# Designing a minibinder against a Bacillus polyketide cyclase/dehydrase/lipid transport protein

The target is a polyketide cyclase/dehydrase/lipid transport protein from Bacillus.

Target sequence: MIRNQVVIEKNQASVFERVVEAGHREHWMDEIQSINMEGPVRAGTKFIQNQIEGKRKTTYQGVIEKIEAPHYFSYKLISNAFDMRIGYELQGQGASTNVIQFYDVRYKSFFAKMMGTLFSGLMKRLARKQLDNLKEYCERG

Starting binder: SEEQVEALELALEILLDPDFESEDAMYVIVDTMKFAYKFLKELEKASERELDVAEKILKRGIELYKVAKDEELRNAIKKQIGLLSVEIEKLKPN

Predicted complex (target, then binder):
């Protein structure tokens, strides 16, 4: 499990909106080309997330797991090799917000787990960059 | 096991891809050498296939060490080069 933390100099409600809304996420998650929601933003709503990393294009089936505004948002990306749960916990501190980001991966085979182990360091680096980008995005606007 | 060798061979293929160029992506070599080290350490005797993939991973680690700029990454690669090279030498035929 990956767990990162950052303090963002923006109020909690504004940060939460930028974390939850697909239109915002495309601006701070560099790998995302598009997110197509199949319904309103609420627990159980499915979506399609199209990504590009270098030259590789990947499509994930997603589902919103939990939304507890303005404190908590999580979703799952589902694939043949793994399910990944991505979550954000927010705690307001006046004009700033403390954000905890976590990634939790469930591998669907022993081979997938071995491959995931080989990429764990890279995943940690990329997750941290996403969180830093969120901070920059929030504080810019 | 055979799946472990297959995982290492696939990782090597990815690490040799010319599109695999960012310093963040170089952390894959650190984890791959660490996995190879642990895998070889459990062997009493290594097959030609097992030694081949391990030696190629070590060679790629040395190549990436020469171009890596970040000190944390460089230190991690260097450590794994040392560990993996020792295990390879222990398992080489005379």
């Amino acid at each position: 499990m990956i767990r990162n933390q950052v303090v963002i100099e923006k109020n909690q409600a504004s940060v939460f909106e930028r974390v939850v809304e697909a239109g915002h996420r495309e601006h701070w998650m560099d790998e995302i080309q598009s997110i197509n929601m199949e319904g309103p933003v609420r627990a159980g709503t499915k979506f399609i997330q199209n990504q590009i990393e270098g030259k590789r294009k990947t499509t994930y089936q997603g589902v919103i797991e939990k939304i507890e505004a303005p404190h908590y948002f999580s979703y799952k990306l589902i694939s043949n090799a793994f399910d990944m749960r991505i979550g954000y916990e927010l705690q307001g501190q006046g004009a700033s917000t403390n954000v905890i980001q976590f990634y939790d991966v469930r591998y669907k085979s022993f081979f997938a787990k071995m491959m995931g182990t080989l990429f764990s360091g890279l995943m940690k680096r990329l997750a941290r960059k996403q969180l830093d980008n969120l901070k920059e995005y929030c504080e810019r606007g | 096991s055979e799946e472990q060798v297959e995982a290492l061979e696939l990782a090597l293929e990815i690490l040799l891809d010319p599109d695999f160029e960012s310093e963040d992506a170089m952390y894959v070599i650190v984890d791959t050498m660490k996995f190879a080290y642990k895998f070889l350490k459990e062997l009493e005797k290594a097959s030609e296939r097992e030694l081949d993939v391990a030696e190629k991973i070590l060679k790629r680690g040395i190549e990436l060490y020469k171009v890596a700029k970040d000190e944390e990454l460089r230190n991690a690669i260097k450590k794994q080069i040392g560990l993996l090279s020792v295990e390879i030498e222990k398992l080489k035929p005379n």

All structures and binding effects here are computed rather than measured, so they may be mistaken.

## Round 1: E3F and D31V

What happens when E3F and D31V replace two binder acids with hydrophobic residues?

The pair is predicted to be very damaging. The binder's Glu3 only grazes the target, but its Asp31, in helix 2, rests against target Leu118 and hydrogen-bonds to Ser120 and the Gly121 backbone. Valine's side chain cannot make those bonds, which is a plausible cause, although the variant has no reliable bound structure to inspect.

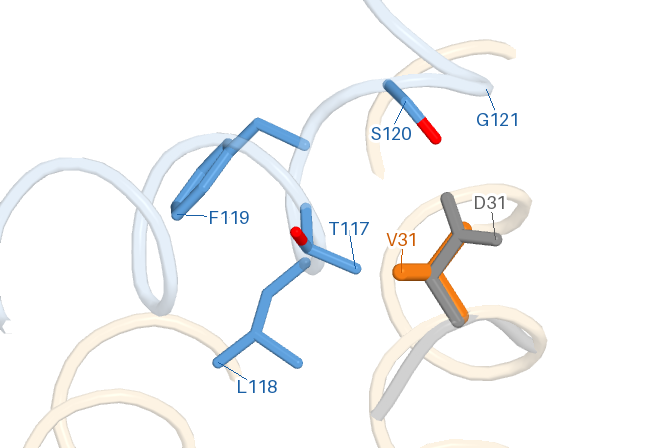
D31V is overlaid on the earlier design's pose, with the old side chain gray, the new one orange, and target residues Thr117 to Gly121 blue. Throughout, dashed lines are the polar contacts of just the one model drawn; the text follows the consensus of the predictions, so the two can differ.

## Round 2: A7Q, L10I and D19I

How does the starting design respond to A7Q, L10I and D19I?

It becomes a far poorer predicted binder, with no dependable placement on the target. In binder helix 1, Ala7 originally touches target Phe111 and Met114, while Leu10 touches target Phe111 and Met115. The binder's loop residue Asp19 forms a salt bridge with target Lys55. Glutamine may suit the greasy patch badly, and Ile19 has no charge to offer, but these effects cannot be separated.

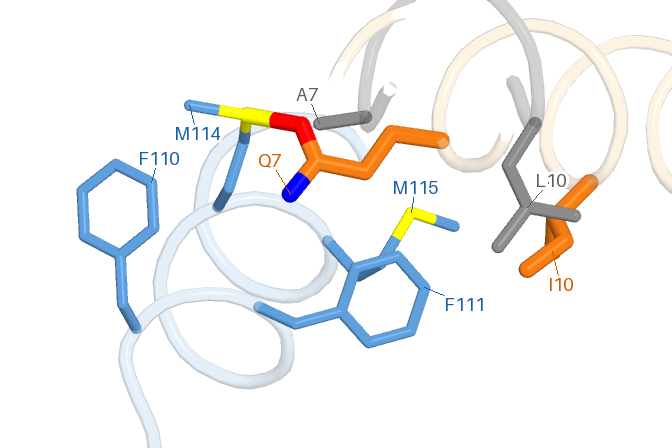
A7Q and L10I are shown beside target Phe110, Phe111, Met114 and Met115.

## Round 3: L10I and F35L

What follows from L10I and F35L, which both stay hydrophobic?

Together they are predicted to be highly damaging. The binder's Ile10 keeps leucine's partners, but Leu35 reaches only target Leu118, where Phe35 also reaches Met114. Binder Ala7 loses target Phe111, and binder Ile14 loses target Phe119. These wider losses suggest that the patch is sensitive to side-chain shape as well as hydrophobicity.

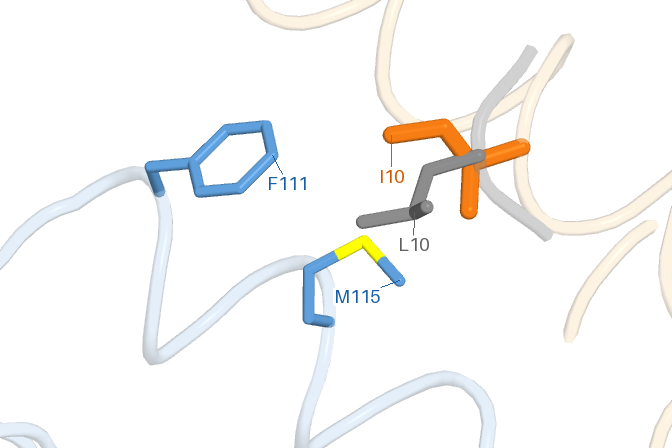
L10I appears with target Phe111 and Met115.

## Round 4: Q4M and A7D

How do Q4M and A7D fare in helix 1?

The variant is a much poorer predicted binder, and its position on the target is uncertain. Beforehand, binder Gln4 and Ala7 both lie against target Met114, with Ala7 also meeting Phe111. Pressing a charged aspartate into that nonpolar surface is probably costly, though Q4M may contribute.

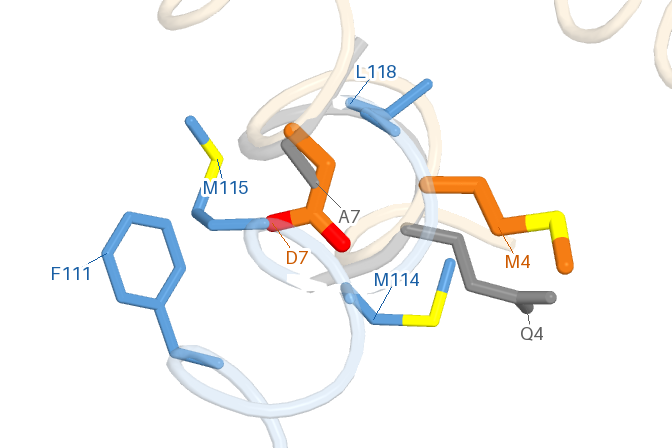
A7D and Q4M are drawn with target Phe111, Met114, Met115 and Leu118.

## Round 5: E3D, Y27E and D31L

What do E3D, Y27E and D31L do together?

They are predicted to be severely damaging, and no trustworthy complex emerges. Binder Glu3 is peripheral, whereas Tyr27 lies against target Gly121 and Arg125. Glutamate removes that ring, and Leu31 cannot reproduce Asp31's hydrogen bonds to the target. Either loss could unsettle binder helix 2.

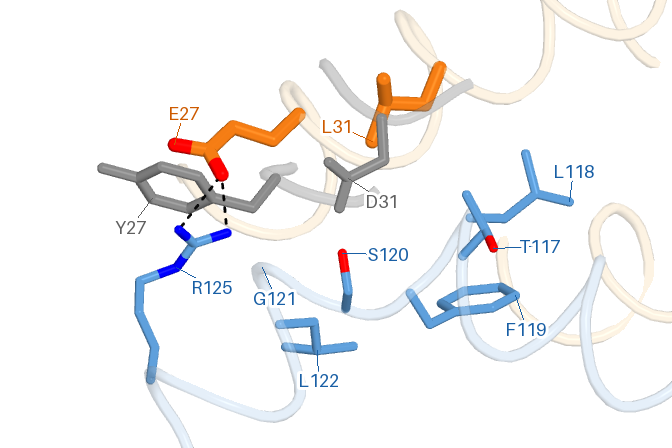
D31L and Y27E are shown with target Thr117 to Leu122 and Arg125.

## Round 6: Q4N and A7R

What is the effect of Q4N and A7R?

The result is a far poorer predicted binder with no clear binding arrangement. Asparagine shortens the binder side chain that meets target Met114, while arginine adds bulk and charge where Ala7 fits against target Phe111 and Met114. Alongside round 4, this suggests that position 7 suits neither charge, although neither is tested alone.

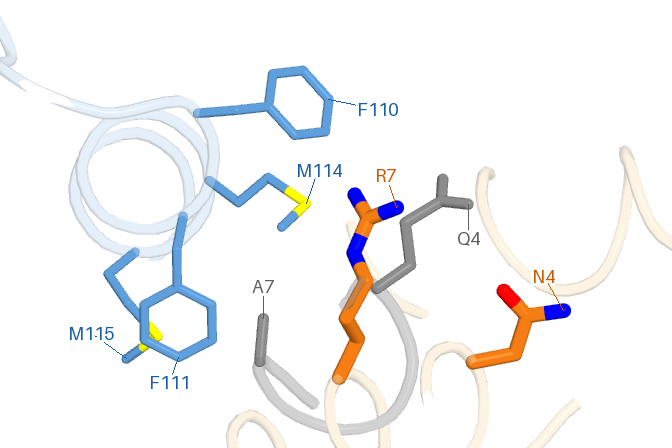
A7R and Q4N are overlaid on the earlier pose, near target Phe110, Phe111, Met114 and Met115.

## Round 7: D24M, A25M and Q80N

How does the design respond to D24M, A25M and Q80N?

This combination is predicted to be advantageous and becomes the best design so far. In binder helix 2, Asp24 forms salt bridges with target Arg125 and Lys129. Met24 gives up the charge pairing but still touches both, and adds target Leu122 and Leu126. Binder Met25 settles against Leu122, which Ala25 only brushes. Position 80, in helix 4, makes no lasting contact before or after.

Elsewhere, binder Asp17 gains a salt bridge to target Arg56, and binder Tyr27 gains a hydrogen bond to target Arg125 while leaving Gly121. Covering the leucines may outweigh the lost salt bridges, but no single substitution can take the credit. All three carry forward.

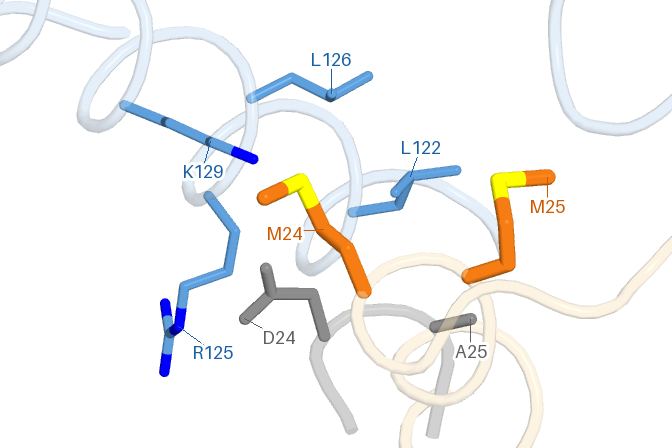
D24M and A25M appear with target Leu122, Arg125, Leu126 and Lys129.

## Round 8: E3D, Q4M and L10A

What comes of adding E3D, Q4M and L10A?

The variant is a poorer predicted binder than the best design so far. Binder Asp3 meets target Phe110 and Met114 more fully than Glu3 does, and Met4 keeps the Met114 contact. Binder Ala10 retains target Met115 but loses Phe111. That loss may matter, though it is not established as the cause.

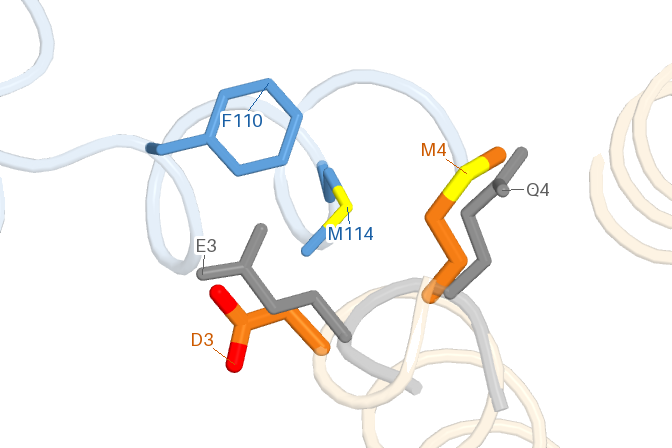
E3D and Q4M are drawn beside target Phe110 and Met114.

## Round 9: D17E, D19G and F35D

How do D17E, D19G and F35D affect the design?

The set is predicted to be very damaging and leaves the bound arrangement unresolved. Binder Phe35 normally covers target Met114 and Leu118, an unpromising setting for aspartate. In the binder's loop, Glu17 lengthens the acid that pairs with target Arg56, and Gly19 removes the side chain beside target Lys55. F35D is the likeliest culprit on chemical grounds alone.

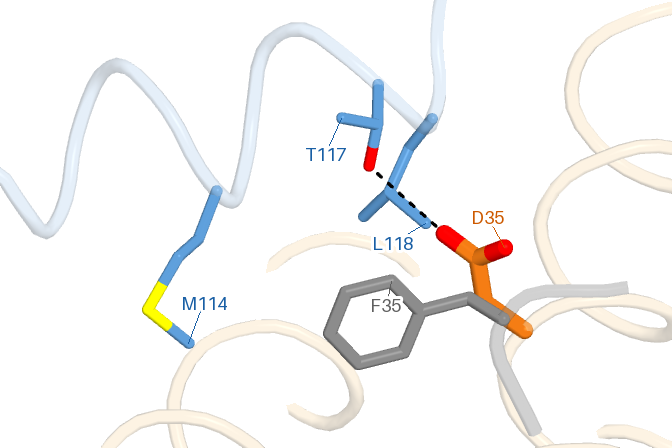
F35D is shown with target Met114, Thr117 and Leu118.

## Round 10: A7L, M24V and Y27W

What happens with A7L, M24V and Y27W?

They yield a poorer predicted binder. Binder Leu7 adds target Met115 and Leu118 to alanine's contacts, while Val24 loses target Lys129. Binder Trp27 gains target Gly121 and Leu122 but lacks tyrosine's hydrogen bond to Arg125. Binder Ile14 also parts from target Phe119, so the larger side chains may gain local contact at the expense of the overall fit.

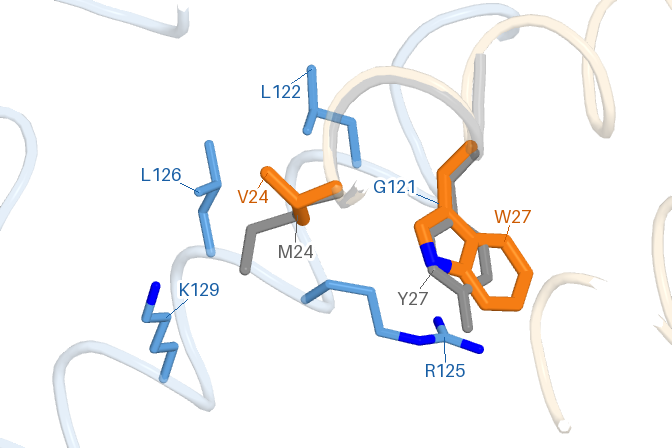
M24V and Y27W appear with target Gly121, Leu122, Arg125, Leu126 and Lys129.

## Round 11: A11L, D31S and E72A

Where do A11L, D31S and E72A lead?

They are predicted to be highly damaging, with no credible docking. Binder Ala11 only skims target Met115 and Leu118, and leucine might crowd them. Ser31 may not sustain Asp31's hydrogen bond to the target's Gly121 backbone. In binder helix 4, Ala72 removes Glu72's salt bridge to target Arg125. Any of these could contribute.

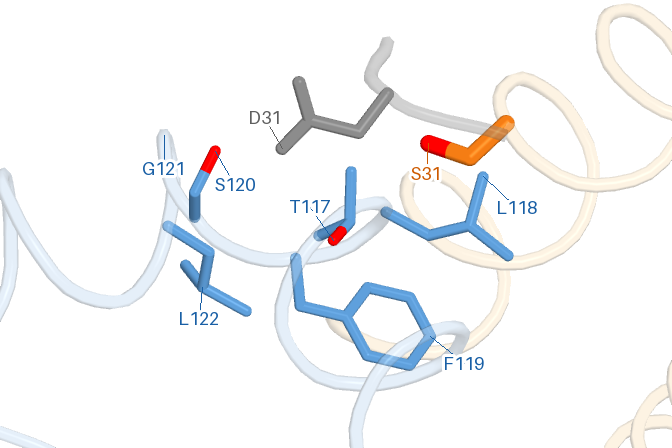
D31S is drawn with target Thr117 to Leu122.

## Round 12: E21Q, M24F and Y27F

How do E21Q, M24F and Y27F compare with the best design so far?

They make a much poorer predicted binder. Binder Gln21 loses glutamate's faint contact with target Lys55, and Phe24 loses target Lys129. Binder Phe27 gains target Gly121 and Leu122 but has no hydroxyl to bond with Arg125. A new backbone hydrogen bond joins binder Asp19 to target Lys55. As in round 10, tyrosine's hydroxyl may matter, but the contacts do not fully explain so large a drop.

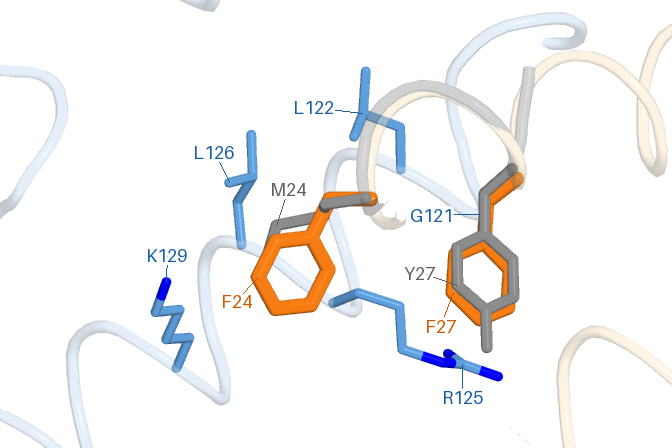
M24F and Y27F are shown with target Gly121, Leu122, Arg125, Leu126 and Lys129.

## Round 13: L10K and K56R

What do L10K and K56R do to the binder?

The pair is predicted to be tolerated, with essentially no change, and is not carried forward. Binder Lys10 loses target Phe111 but keeps Met115, perhaps through its hydrocarbon stem. Binder position 56, in helix 3, has no stable target contact either way. The Phe111 contact from position 10 thus seems dispensable here, so its loss alone is a weak explanation for round 8.

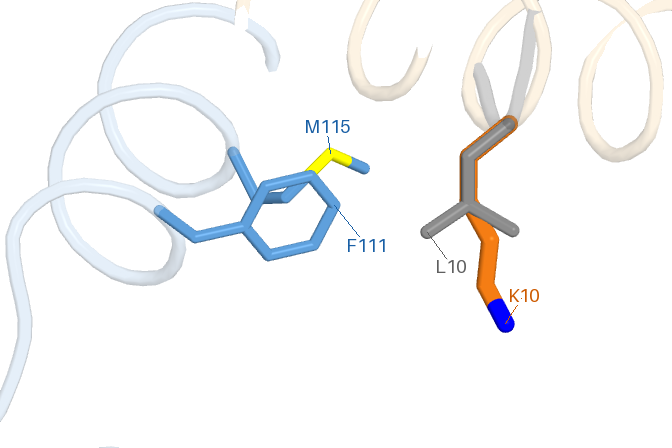
L10K appears beside target Phe111 and Met115.

## Round 14: A7L, L10H and M24A

What is the effect of A7L, L10H and M24A?

These substitutions are predicted to be damaging. Binder Leu7 again adds target Met115 and Leu118, while His10 loses target Phe111. Binder Ala24 scarcely reaches target Leu122 and Leu126 and leaves Arg125 and Lys129. Binder Tyr27 regains target Gly121, but the salt bridge from binder Asp17 to target Arg56 disappears. Again, broader contact at position 7 does not translate into an overall gain.

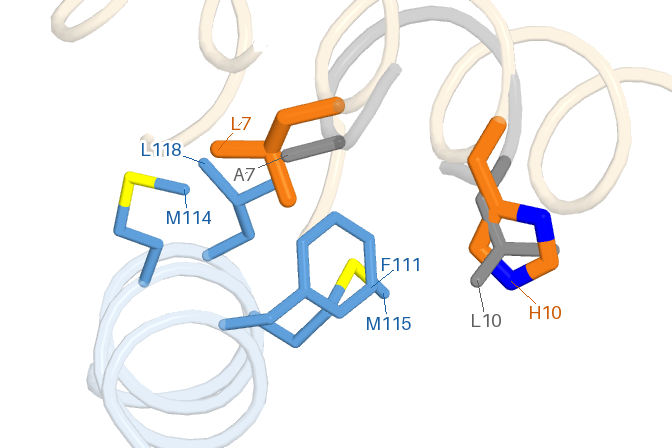
A7L and L10H are drawn with target Phe111, Met114, Met115 and Leu118.

## Round 15: M25A and L51I

How does the design fare with M25A and L51I?

It is a better predicted binder, and both substitutions carry forward. Restoring binder Ala25 removes that position's contact with target Leu122, while position 51, in helix 3, has no persistent target contact before or after. Binder Tyr27 now also lies against target Gly121 and Leu122. Binder Met24 keeps Leu122 but leaves Arg125, Leu126 and Lys129.

Helix 2 may sit more comfortably, or Ile51 may adjust the fold, but the contacts do not settle the cause. Met25 is evidently not required for a gain over the start.

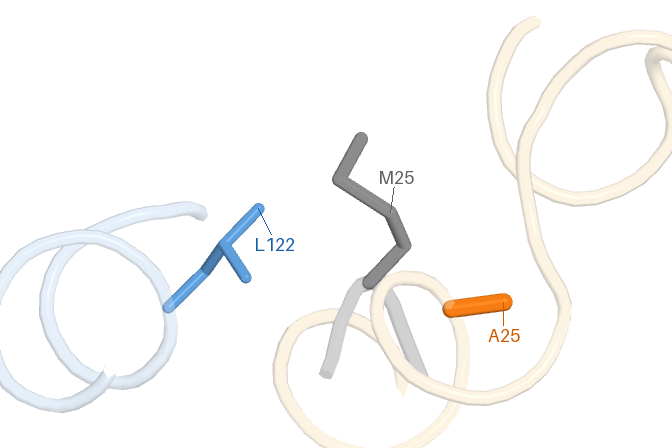
M25A is shown with target Leu122.

## Round 16: A7S, D19N and V28R

What follows from A7S, D19N and V28R?

The trio is predicted to be severely damaging, and the binder cannot be placed reliably. Binder Val28 normally nestles against target Phe119 and Leu122, where a long, charged arginine probably fits badly. Binder Ser7 also brings polarity toward target Phe111 and Met114, and Asn19 removes a negative charge beside target Lys55.

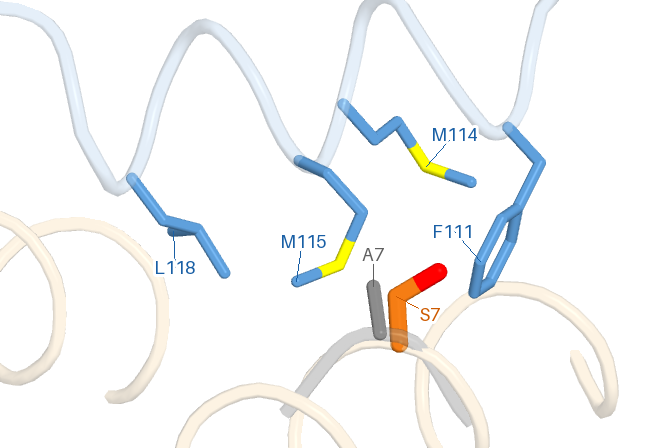
A7S is overlaid on the earlier pose, with target Phe111, Met114, Met115 and Leu118.

## Round 17: E21T and D31V

What happens when E21T accompanies D31V?

A far poorer predicted binder results, without a well-defined complex. Before the change, binder Glu21 touches target Gly54, and binder Asp31 touches target Leu118 and hydrogen-bonds to the Gly121 backbone. Every variant replacing Asp31 fares much worse, which points to that bond, although other substitutions are always present.

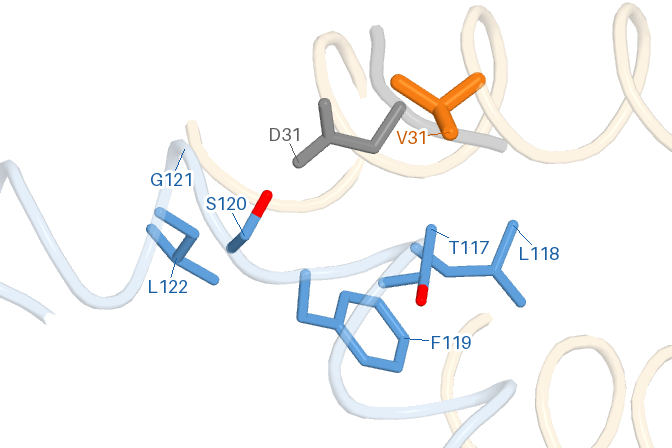
D31V appears with target Thr117 to Leu122.

## The design with D24M, L51I and Q80N

The best design overall comes from round 15 and is a far better predicted binder than the start. It carries D24M, L51I and Q80N, with position 25 back to alanine, and its interface is modelled with confidence.

Final binder: SEEQVEALELALEILLDPDFESEMAMYVIVDTMKFAYKFLKELEKASEREIDVAEKILKRGIELYKVAKDEELRNAIKKNIGLLSVEIEKLKPN

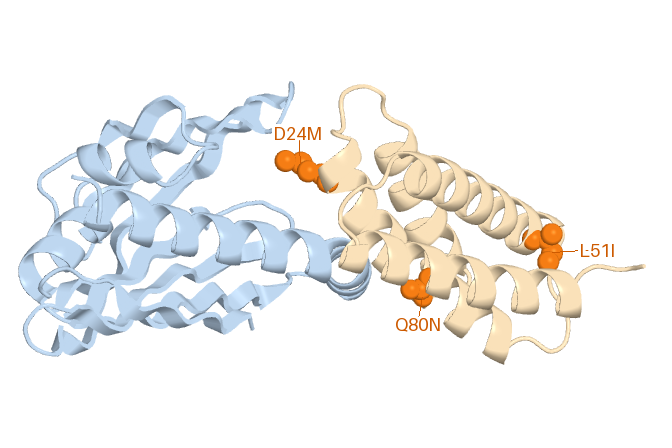
The whole final complex shows the target in pale blue and the binder in pale orange, with Met24, Ile51 and Asn80 as orange spheres.

## What this target wants from a binder

The predictions favor a closely fitted nonpolar surface over the target's helical residues Phe111, Met114, Met115, Leu118, Phe119 and Leu122. The binder supplies it with a small Ala7, aliphatic Leu10, Ile14 and Val28, a flexible Met24 and an aromatic Phe35. Position 10 also appears to accept lysine.

Around that surface, the favored polar groups are binder Asp31 for the target's Gly121 backbone, Tyr27 for target Arg125, and the loop acids Asp17 and Asp19 for target Arg56 and Lys55.

The predictions argue against replacing binder Asp31 or Tyr27, putting polar or bulky residues at position 7, shrinking Phe35, or placing charge at positions 28 and 35. Because every round combines substitutions, each of these preferences remains an inference.